Side-chain changes in a nanobody against ribosomal protein S24e

The starting design is a 119-residue nanobody modelled against 30S ribosomal protein S24e from Methanomicrobiaceae, where it lies across a helix and a neighbouring strand. All structures and binding effects described here are computed, not measured.

Target sequence: MTTIDINFTKYEESVEMKRKDIEFTLNFEGAIPARKDILDEISLCYGAPQELVALDKLRTVRGKKQANGKARIYPDSQTMKRCEKKPRK

Starting design: QLQLVESGGGLVQPGGSLRLSCEASGSTSSIISTAWYRQAPGKQRELVAWIMSDGTIYYADSVKGRFTISRDNAKNTVYLQMNSLRPEDTAIYYCAALTERGGTHRLHWGKGTPVTVSS

In silico complex, binder last:
């Protein structure tokens, strides 16, 4: 099990939809953290099951053991499916 | 500096009950949530339940109605009451705690406590 340091840098909440839009940085020492490890930390930080978290592809920071990330946390699977459906046609 | 020690695992018959304990020591004031995970042989670990410092609780669908997570803040201990146990609940159960310090979050793991549900 891998320990990672996550620093959440932006947080926006739609009270009506109860959706949370977050941005964060990761600091790591070895290989880039696994997706599941990141989801576990987000889930436990924001009180949401990982299946309700939409995690975007990470962007590594050139020359650093650091990456930037974005995620959206949904109140239920119906809302998530509607908002995250096949976007680019 | 944070240590998590699980206890309460063992062998139990189907339909039986066990209560797991996760005692935290060290830098416990920085814990913002505590969770139980389990991993069966040959399977990926899965989340079972968590409890946040504000009292918010989550259960995986596979354990809803059978398992109860609770917390005793005076003892820095989180419990998992497991009722109506089934053979598919057989796994090593791990306690995990998320800490927050200076805006940085980190997930810590215990060593695990084995649970076997068998006739």
């Amino acid at each position: 099990m891998t320990t990672i340091d996550i620093n959440f840098t932006k947080y926006e909440e739609s009270v009506e939809m109860k959706r949370k839009d977050i941005e964060f940085t990761l600091n790591f020492e070895g290989a880039i953290p696994a997706r599941k490890d990141i989801l576990d930390e987000i889930s436990l930080c924001y009180g949401a099951p990982q299946e309700l978290v939409a995690l975007d592809k990470l962007r590594t920071v050139r020359g650093k053991k650091q990456a930037n990330g974005k995620a959206r946390i949904y109140p239920d699977s119906q809302t998530m499916k509607r908002c995250e459906k096949k976007p680019r046609k | 500096q944070l240590q998590l020690v699980e206890s309460g695992g063992g062998l139990v018959q189907p339909g039986g009950s066990l209560r797991l304990s996760c005692e935290a020591s060290g830098s416990t004031s920085s814990i913002i949530s505590t969770a139980w995970y389990r991993q069966a042989p040959g399977k990926q670990r899965e989340l079972v339940a968590w409890i946040m410092s504000d009292g918010t609780i989550y259960y995986a669908d596979s354990v809803k109605g059978r398992f109860t997570i609770s917390r005793d803040n005076a003892k820095n201990t989180v419990y998992l009451q497991m009722n109506s146990l089934r053979p598919e609940d057989t796994a090593i159960y791990y306690c995990a705690a998320l800490t927050e310090r200076g805006g940085t979050h980190r997930l810590h793991w215990g060593k695990g406590t084995p649970v076997t549900v068998s006739s």

Residues are numbered sequentially along each chain, not by an antibody scheme. The binder's third binding loop, CDR3, runs beside the target strand from Thr3 to Phe8. Binder residues Ala35, Trp50, Leu98 and Leu107 gather around Leu44 on the target helix, while framework Arg45 forms salt bridges with target Asp37 and Asp40. CDR2 covers the target loop from Gly47 to Pro49.

At first look, Ser53Asn/His105Tyr seems to help predicted binding. Position 53 in CDR2 has no steady target contact before or after. In CDR3, Tyr105 keeps the histidine's backbone hydrogen bond with target Ile6 and its packing against Phe8 and Cys45. Nearby, the backbone of binder Gly103 gains a hydrogen bond to target Asn7, while binder Tyr37 loses one to Asp40. The larger ring may suit this hydrophobic patch, but neither mutation is tested alone. Both are carried forward.

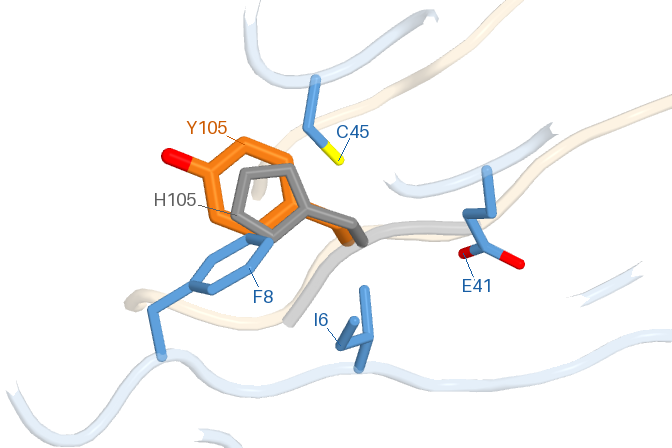
His105Tyr with target Ile6, Phe8, Glu41 and Cys45, showing the old side chain in gray, the new one in orange and target residues in blue. Each close-up shows one of several predicted models, with close polar atoms joined by dashes; the description keeps to bonds found in a majority of the models.

Thr104Tyr is predicted to lower affinity compared with the best design so far. The CDR3 threonine rests against target Asp5 and hydrogen-bonds to Asn7. Tyrosine lies against Asn7 but makes neither original interaction, probably because its hydroxyl sits much farther from the backbone. Threonine stays.

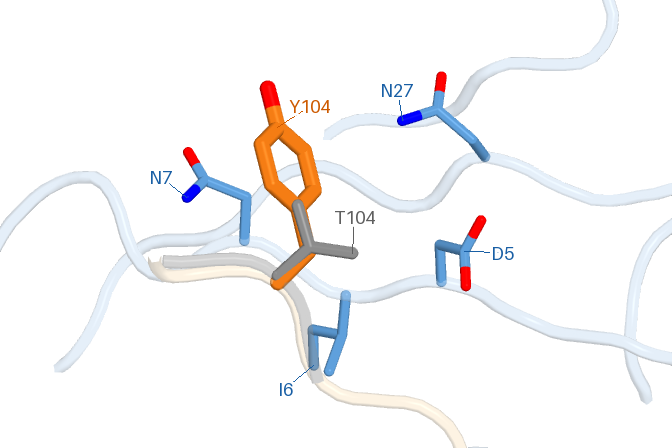
Thr104Tyr with target Asp5, Ile6, Asn7 and Asn27.

The Arg106Ser mutant is expected to bind far less strongly than the best design so far. Arg106 in CDR3 lies against target Thr3 and forms a salt bridge with Asp5. Serine is short and uncharged, so it plausibly gives up both, although the mutant cannot be placed reliably enough to tell. Arginine is retained.

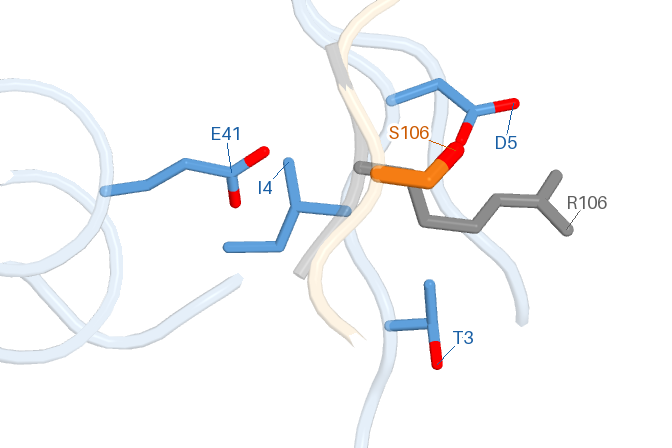
Arg106Ser laid onto the earlier design's pose, with target Thr3, Ile4, Asp5 and Glu41.

Relative to the best design so far, Ile57Thr makes the nanobody a better predicted binder. This CDR2 position becomes smaller and more polar, but neither residue holds a steady contact with the target. The only other difference is that binder Tyr94 stops touching target Met1, so the contacts do not explain the gain. Thr57 is carried forward.

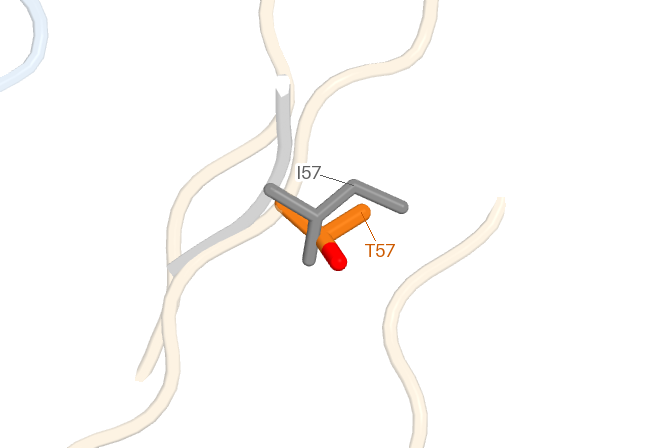
Ile57Thr, with no target residue close enough to be drawn.

Thr104Asp seems to hurt predicted binding badly. No trustworthy placement emerges for this mutant, so the fate of threonine's contacts with target Asp5 and Asn7 is uncertain. A reasonable inference is that a negative charge is unwelcome right beside the carboxylate of Asp5. The mutation is dropped.

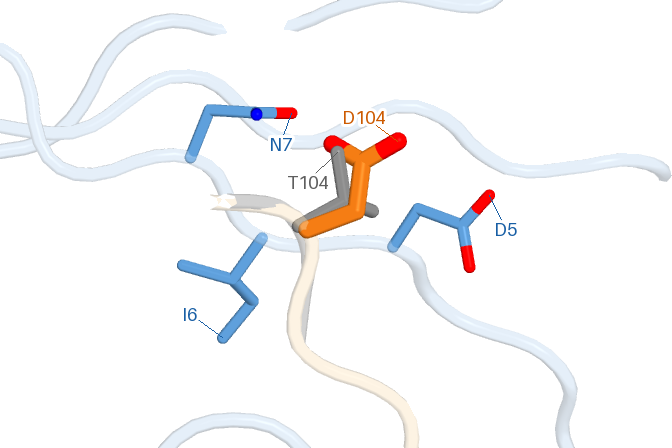
Thr104Asp laid onto the earlier design's pose, with target Asp5, Ile6 and Asn7.

Arg106Leu is computed to be strongly affinity-lowering. Leucine still touches target Thr3 and Asp5 and keeps a backbone hydrogen bond to Glu41, but it cannot form the salt bridge. Binder Gly103 and Thr104 also lose their hydrogen bonds to target Asn7. This suggests that the charge pair helps hold the whole loop against the strand, which packing alone does not achieve. Arginine stays.

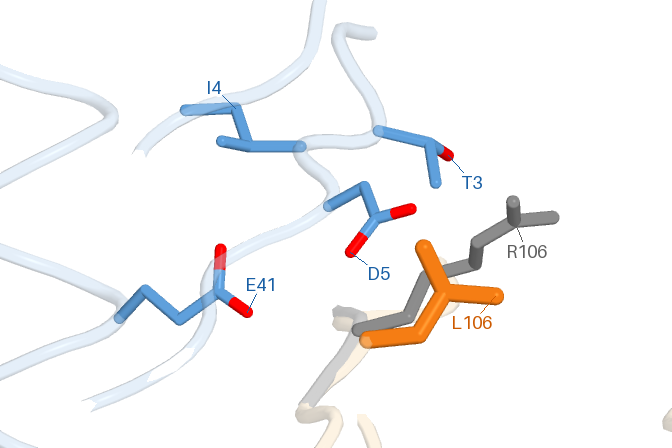
Arg106Leu with target Thr3, Ile4, Asp5 and Glu41.

With Thr104Gln, the nanobody is predicted to bind much more weakly than the best design so far. Glutamine only grazes target Asp5, Ile6 and Asn7, and the hydrogen bond to Asn7 disappears. Being polar is apparently not enough: a hydrogen bond needs the right distance and angle, and a long, flexible side chain is costly to fix in place. The mutation is set aside.

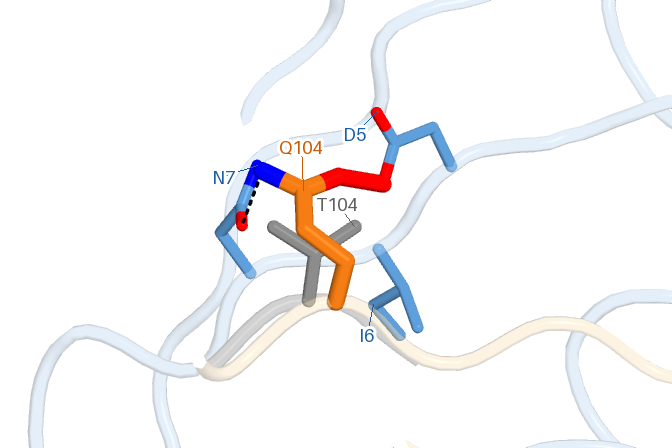
Thr104Gln with target Asp5, Ile6 and Asn7.

Compared with the best design so far, Met52Phe/Tyr105Asp gives a far poorer predicted binder. Met52 in CDR2 only brushes target Leu44 and Gly47 beforehand, whereas Tyr105 covers Phe8 and Cys45. The mutant has no dependable bound arrangement. Putting a charge on that hydrophobic patch is the likelier culprit, but the effects cannot be separated, and neither mutation is kept.

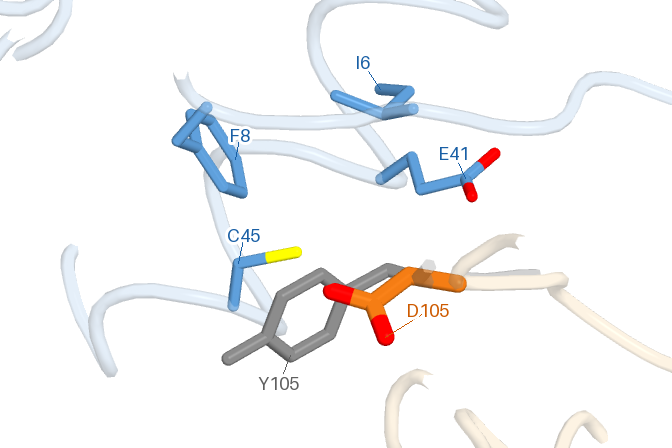
Tyr105Asp laid onto the earlier design's pose, with target Ile6, Phe8, Glu41 and Cys45.

Ser33Thr appears to help modelled binding. It adds a methyl group in CDR1, yet both residues make only glancing contact with target Leu44. Elsewhere, target Glu41 loses its packing with binder Leu98 and its hydrogen bond to the backbone of binder Arg106. These contacts offer no clear reason for the improvement. Thr33 joins the best design so far.

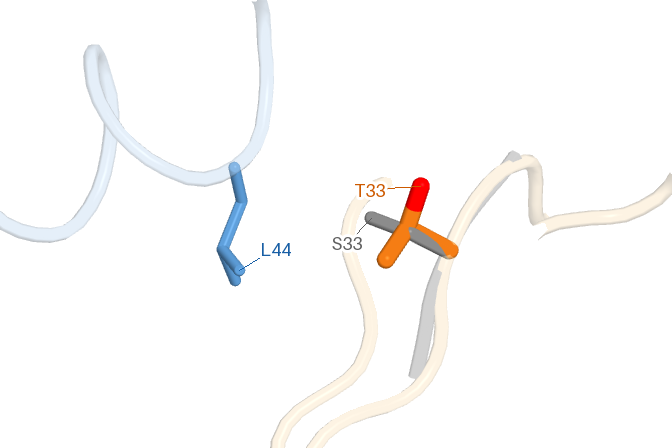
Ser33Thr with target Leu44.

Thr104Ile comes out as affinity-lowering in the prediction. Isoleucine branches close to the backbone as threonine does, and it preserves the packing against target Asp5 and Asn7. It has no hydroxyl, however, and the hydrogen bond to Asn7 is lost, along with the one from binder Gly103. With the shape so similar, the comparison points to the hydroxyl as useful. Threonine remains.

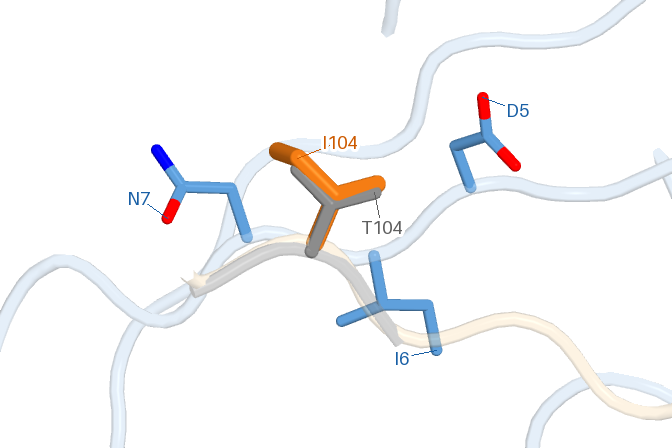
Thr104Ile with target Asp5, Ile6 and Asn7.

The Trp50Ile/Thr104Val mutant is expected to bind less strongly than the best design so far. In CDR2, Ile50 reaches target Leu44 and Gly47 but misses Ala48, which tryptophan also covers. Val104 keeps contact with target Asp5 and loses Asn7 altogether. New contacts from binder Thr33 to target Leu44 and from binder Met52 to target Gly47 do not seem to compensate. Either mutation could be responsible, and both are discarded.

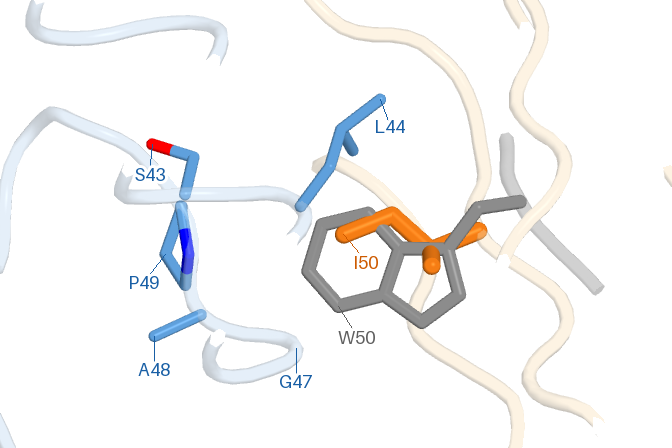
Trp50Ile with target Ser43, Leu44, Gly47, Ala48 and Pro49.

Relative to the best design so far, Trp50Met yields a roughly equivalent predicted binder. Methionine also touches target Leu44 and Gly47 without reaching Ala48. Binder Thr33 now packs against Leu44 and hydrogen-bonds to its backbone, and binder Leu98 regains target Glu41. A flexible hydrophobic side chain thus seems able to stand in for the ring, perhaps helped by those adjustments. With no gain, tryptophan stays.

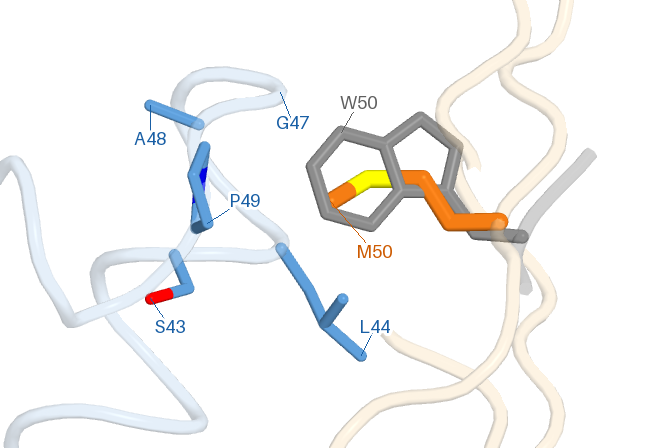
Trp50Met with target Ser43, Leu44, Gly47, Ala48 and Pro49.

Leu107His looks very damaging to predicted binding. Leu107 in CDR3 nestles against Asp40, Glu41 and Leu44 on the target helix, and with histidine the model finds no convincing complex. A flat, polar ring probably fits poorly where leucine helps bury the target's hydrophobic Leu44. Leucine is kept.

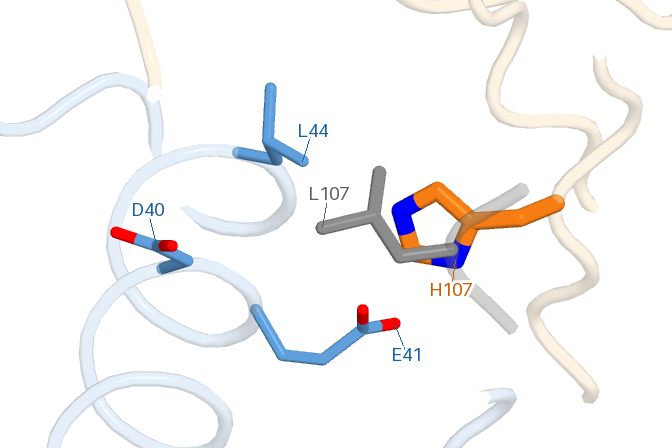
Leu107His with target Asp40, Glu41 and Leu44.

Tyr58Phe is predicted to be roughly affinity-preserving. This CDR2 mutation removes only a hydroxyl, and either ring rests on target Pro49. Aromatic rings often stack well on proline, so the ring appears to be the part that matters. The best design so far keeps its tyrosine.

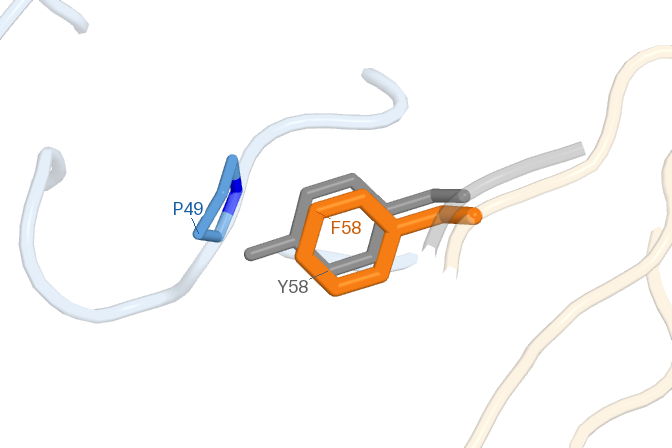
Tyr58Phe with target Pro49.

The Met52Arg mutant is computed to bind about as strongly as the best design so far. Met52 has no steady target contact at this stage, and arginine merely skims target Leu44, Cys45, Tyr46 and Gly47. The backbone of binder Arg106 regains its hydrogen bond to target Glu41. Position 52 seems peripheral enough to accept a charge without benefiting from it, and methionine stays.

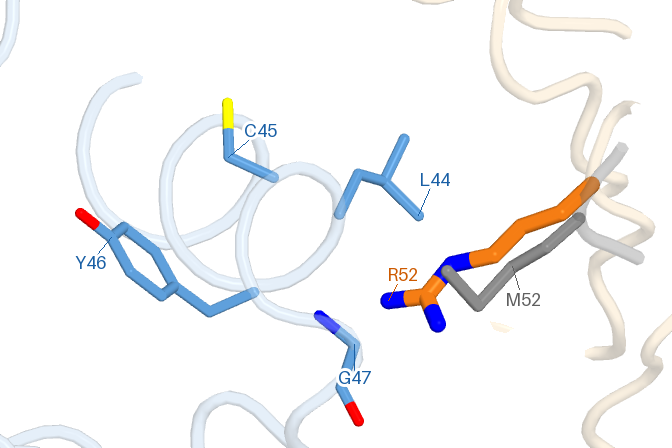
Met52Arg with target Leu44, Cys45, Tyr46 and Gly47.

Against the best design so far, Tyr58Gln/Gly103Phe makes a much poorer predicted binder. Gln58 gives up target Pro49 and only brushes Gly47, while Phe103 in CDR3 keeps the backbone hydrogen bond to target Asn7. Binder Leu47 and Arg106 gain contacts with target Leu44 and Glu41, respectively. The cost could come from losing the ring at 58, losing glycine's backbone freedom at 103, or both. Neither mutation is adopted.

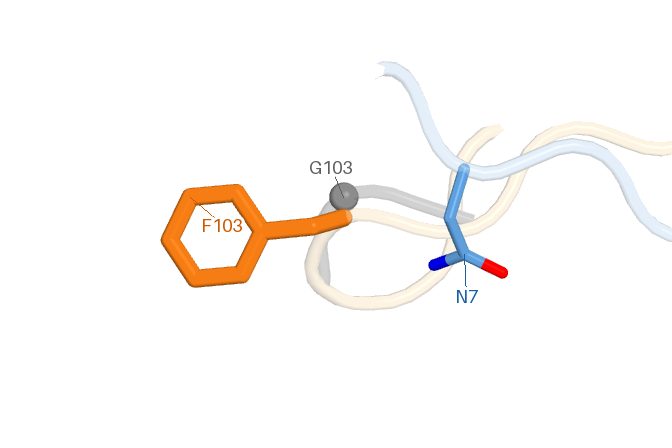
Gly103Phe with target Asn7.

Tyr58Thr/Thr104Arg seems to hurt modelled binding severely. Thr58 still touches target Pro49 and adds a hydrogen bond to the Gly47 backbone, while Arg104 trades the hydrogen bond to target Asn7 for a salt bridge with Asp5. Binder Thr33 and Leu47 gain contacts with target Leu44, but binder Arg45 loses its salt bridge to Asp40 and binder Trp50 loses Gly47. The new interactions may come at the price of shifting the wider interface, though neither mutation can be blamed alone. Both are dropped.

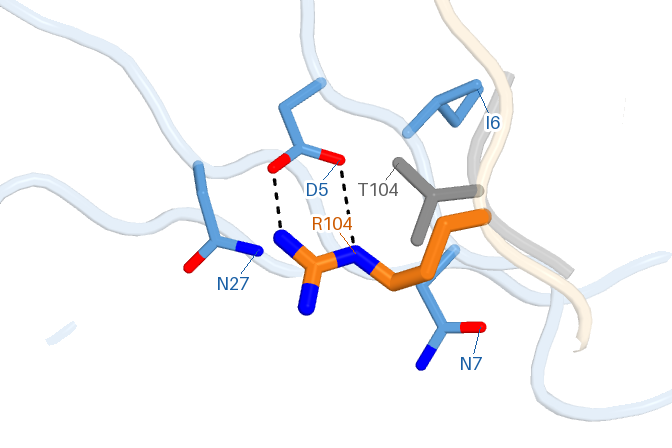
Thr104Arg with target Asp5, Ile6, Asn7 and Asn27.

Trp50Thr/Leu107His is predicted to lower affinity sharply. Two binder side chains that cover target Leu44 become more polar, and the mutant cannot be positioned with confidence. Leu107His alone already has a similarly large effect, so this pair says little about threonine at 50. Neither is kept.

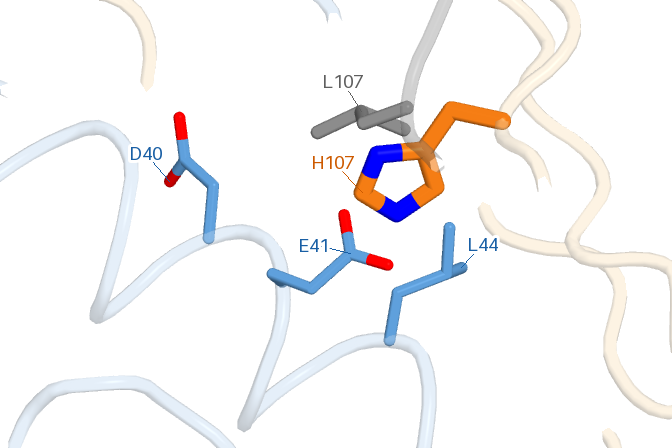
Leu107His in the double mutant, with target Asp40, Glu41 and Leu44.

The best design overall is Ser33Thr/Ser53Asn/Ile57Thr/His105Tyr. It is predicted to bind far better than the starting design, and its interface is modelled with confidence.

Final design: QLQLVESGGGLVQPGGSLRLSCEASGSTSSIITTAWYRQAPGKQRELVAWIMNDGTTYYADSVKGRFTISRDNAKNTVYLQMNSLRPEDTAIYYCAALTERGGTYRLHWGKGTPVTVSS

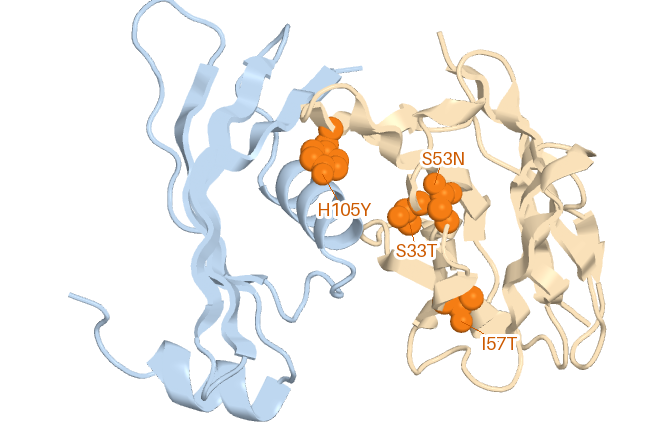
The whole final complex, with the target in pale blue, the binder in pale orange and the side chains that differ from the start as orange spheres.

Along the target strand, the predictions favor a closely fitted CDR3. Binder position 104 does best with threonine, whose short reach suits a hydrogen bond to target Asn7, and position 106 with arginine, which pairs with target Asp5. Between them, an aromatic residue at 105 covers target Phe8 and Cys45 while its backbone bonds to Ile6. On the helix, the favored design surrounds target Leu44 with binder Ala35, Tyr37, Leu98, Leu107 and a large hydrophobic residue at 50, where tryptophan and methionine do about equally well. Binder Arg45, never varied here, meets target Asp37 and Asp40, and either tyrosine or phenylalanine at 58 covers target Pro49. Threonines at binder positions 33 and 57 are also favored, for reasons the contacts do not reveal.

The predictions argue against removing the binder's positive charge at 106, putting histidine at 107, or replacing Thr104 with an acidic, longer or purely hydrophobic side chain. Aspartate at 105, phenylalanine at 103 and non-aromatic residues at 58 also look risky, although that evidence comes only from double mutants.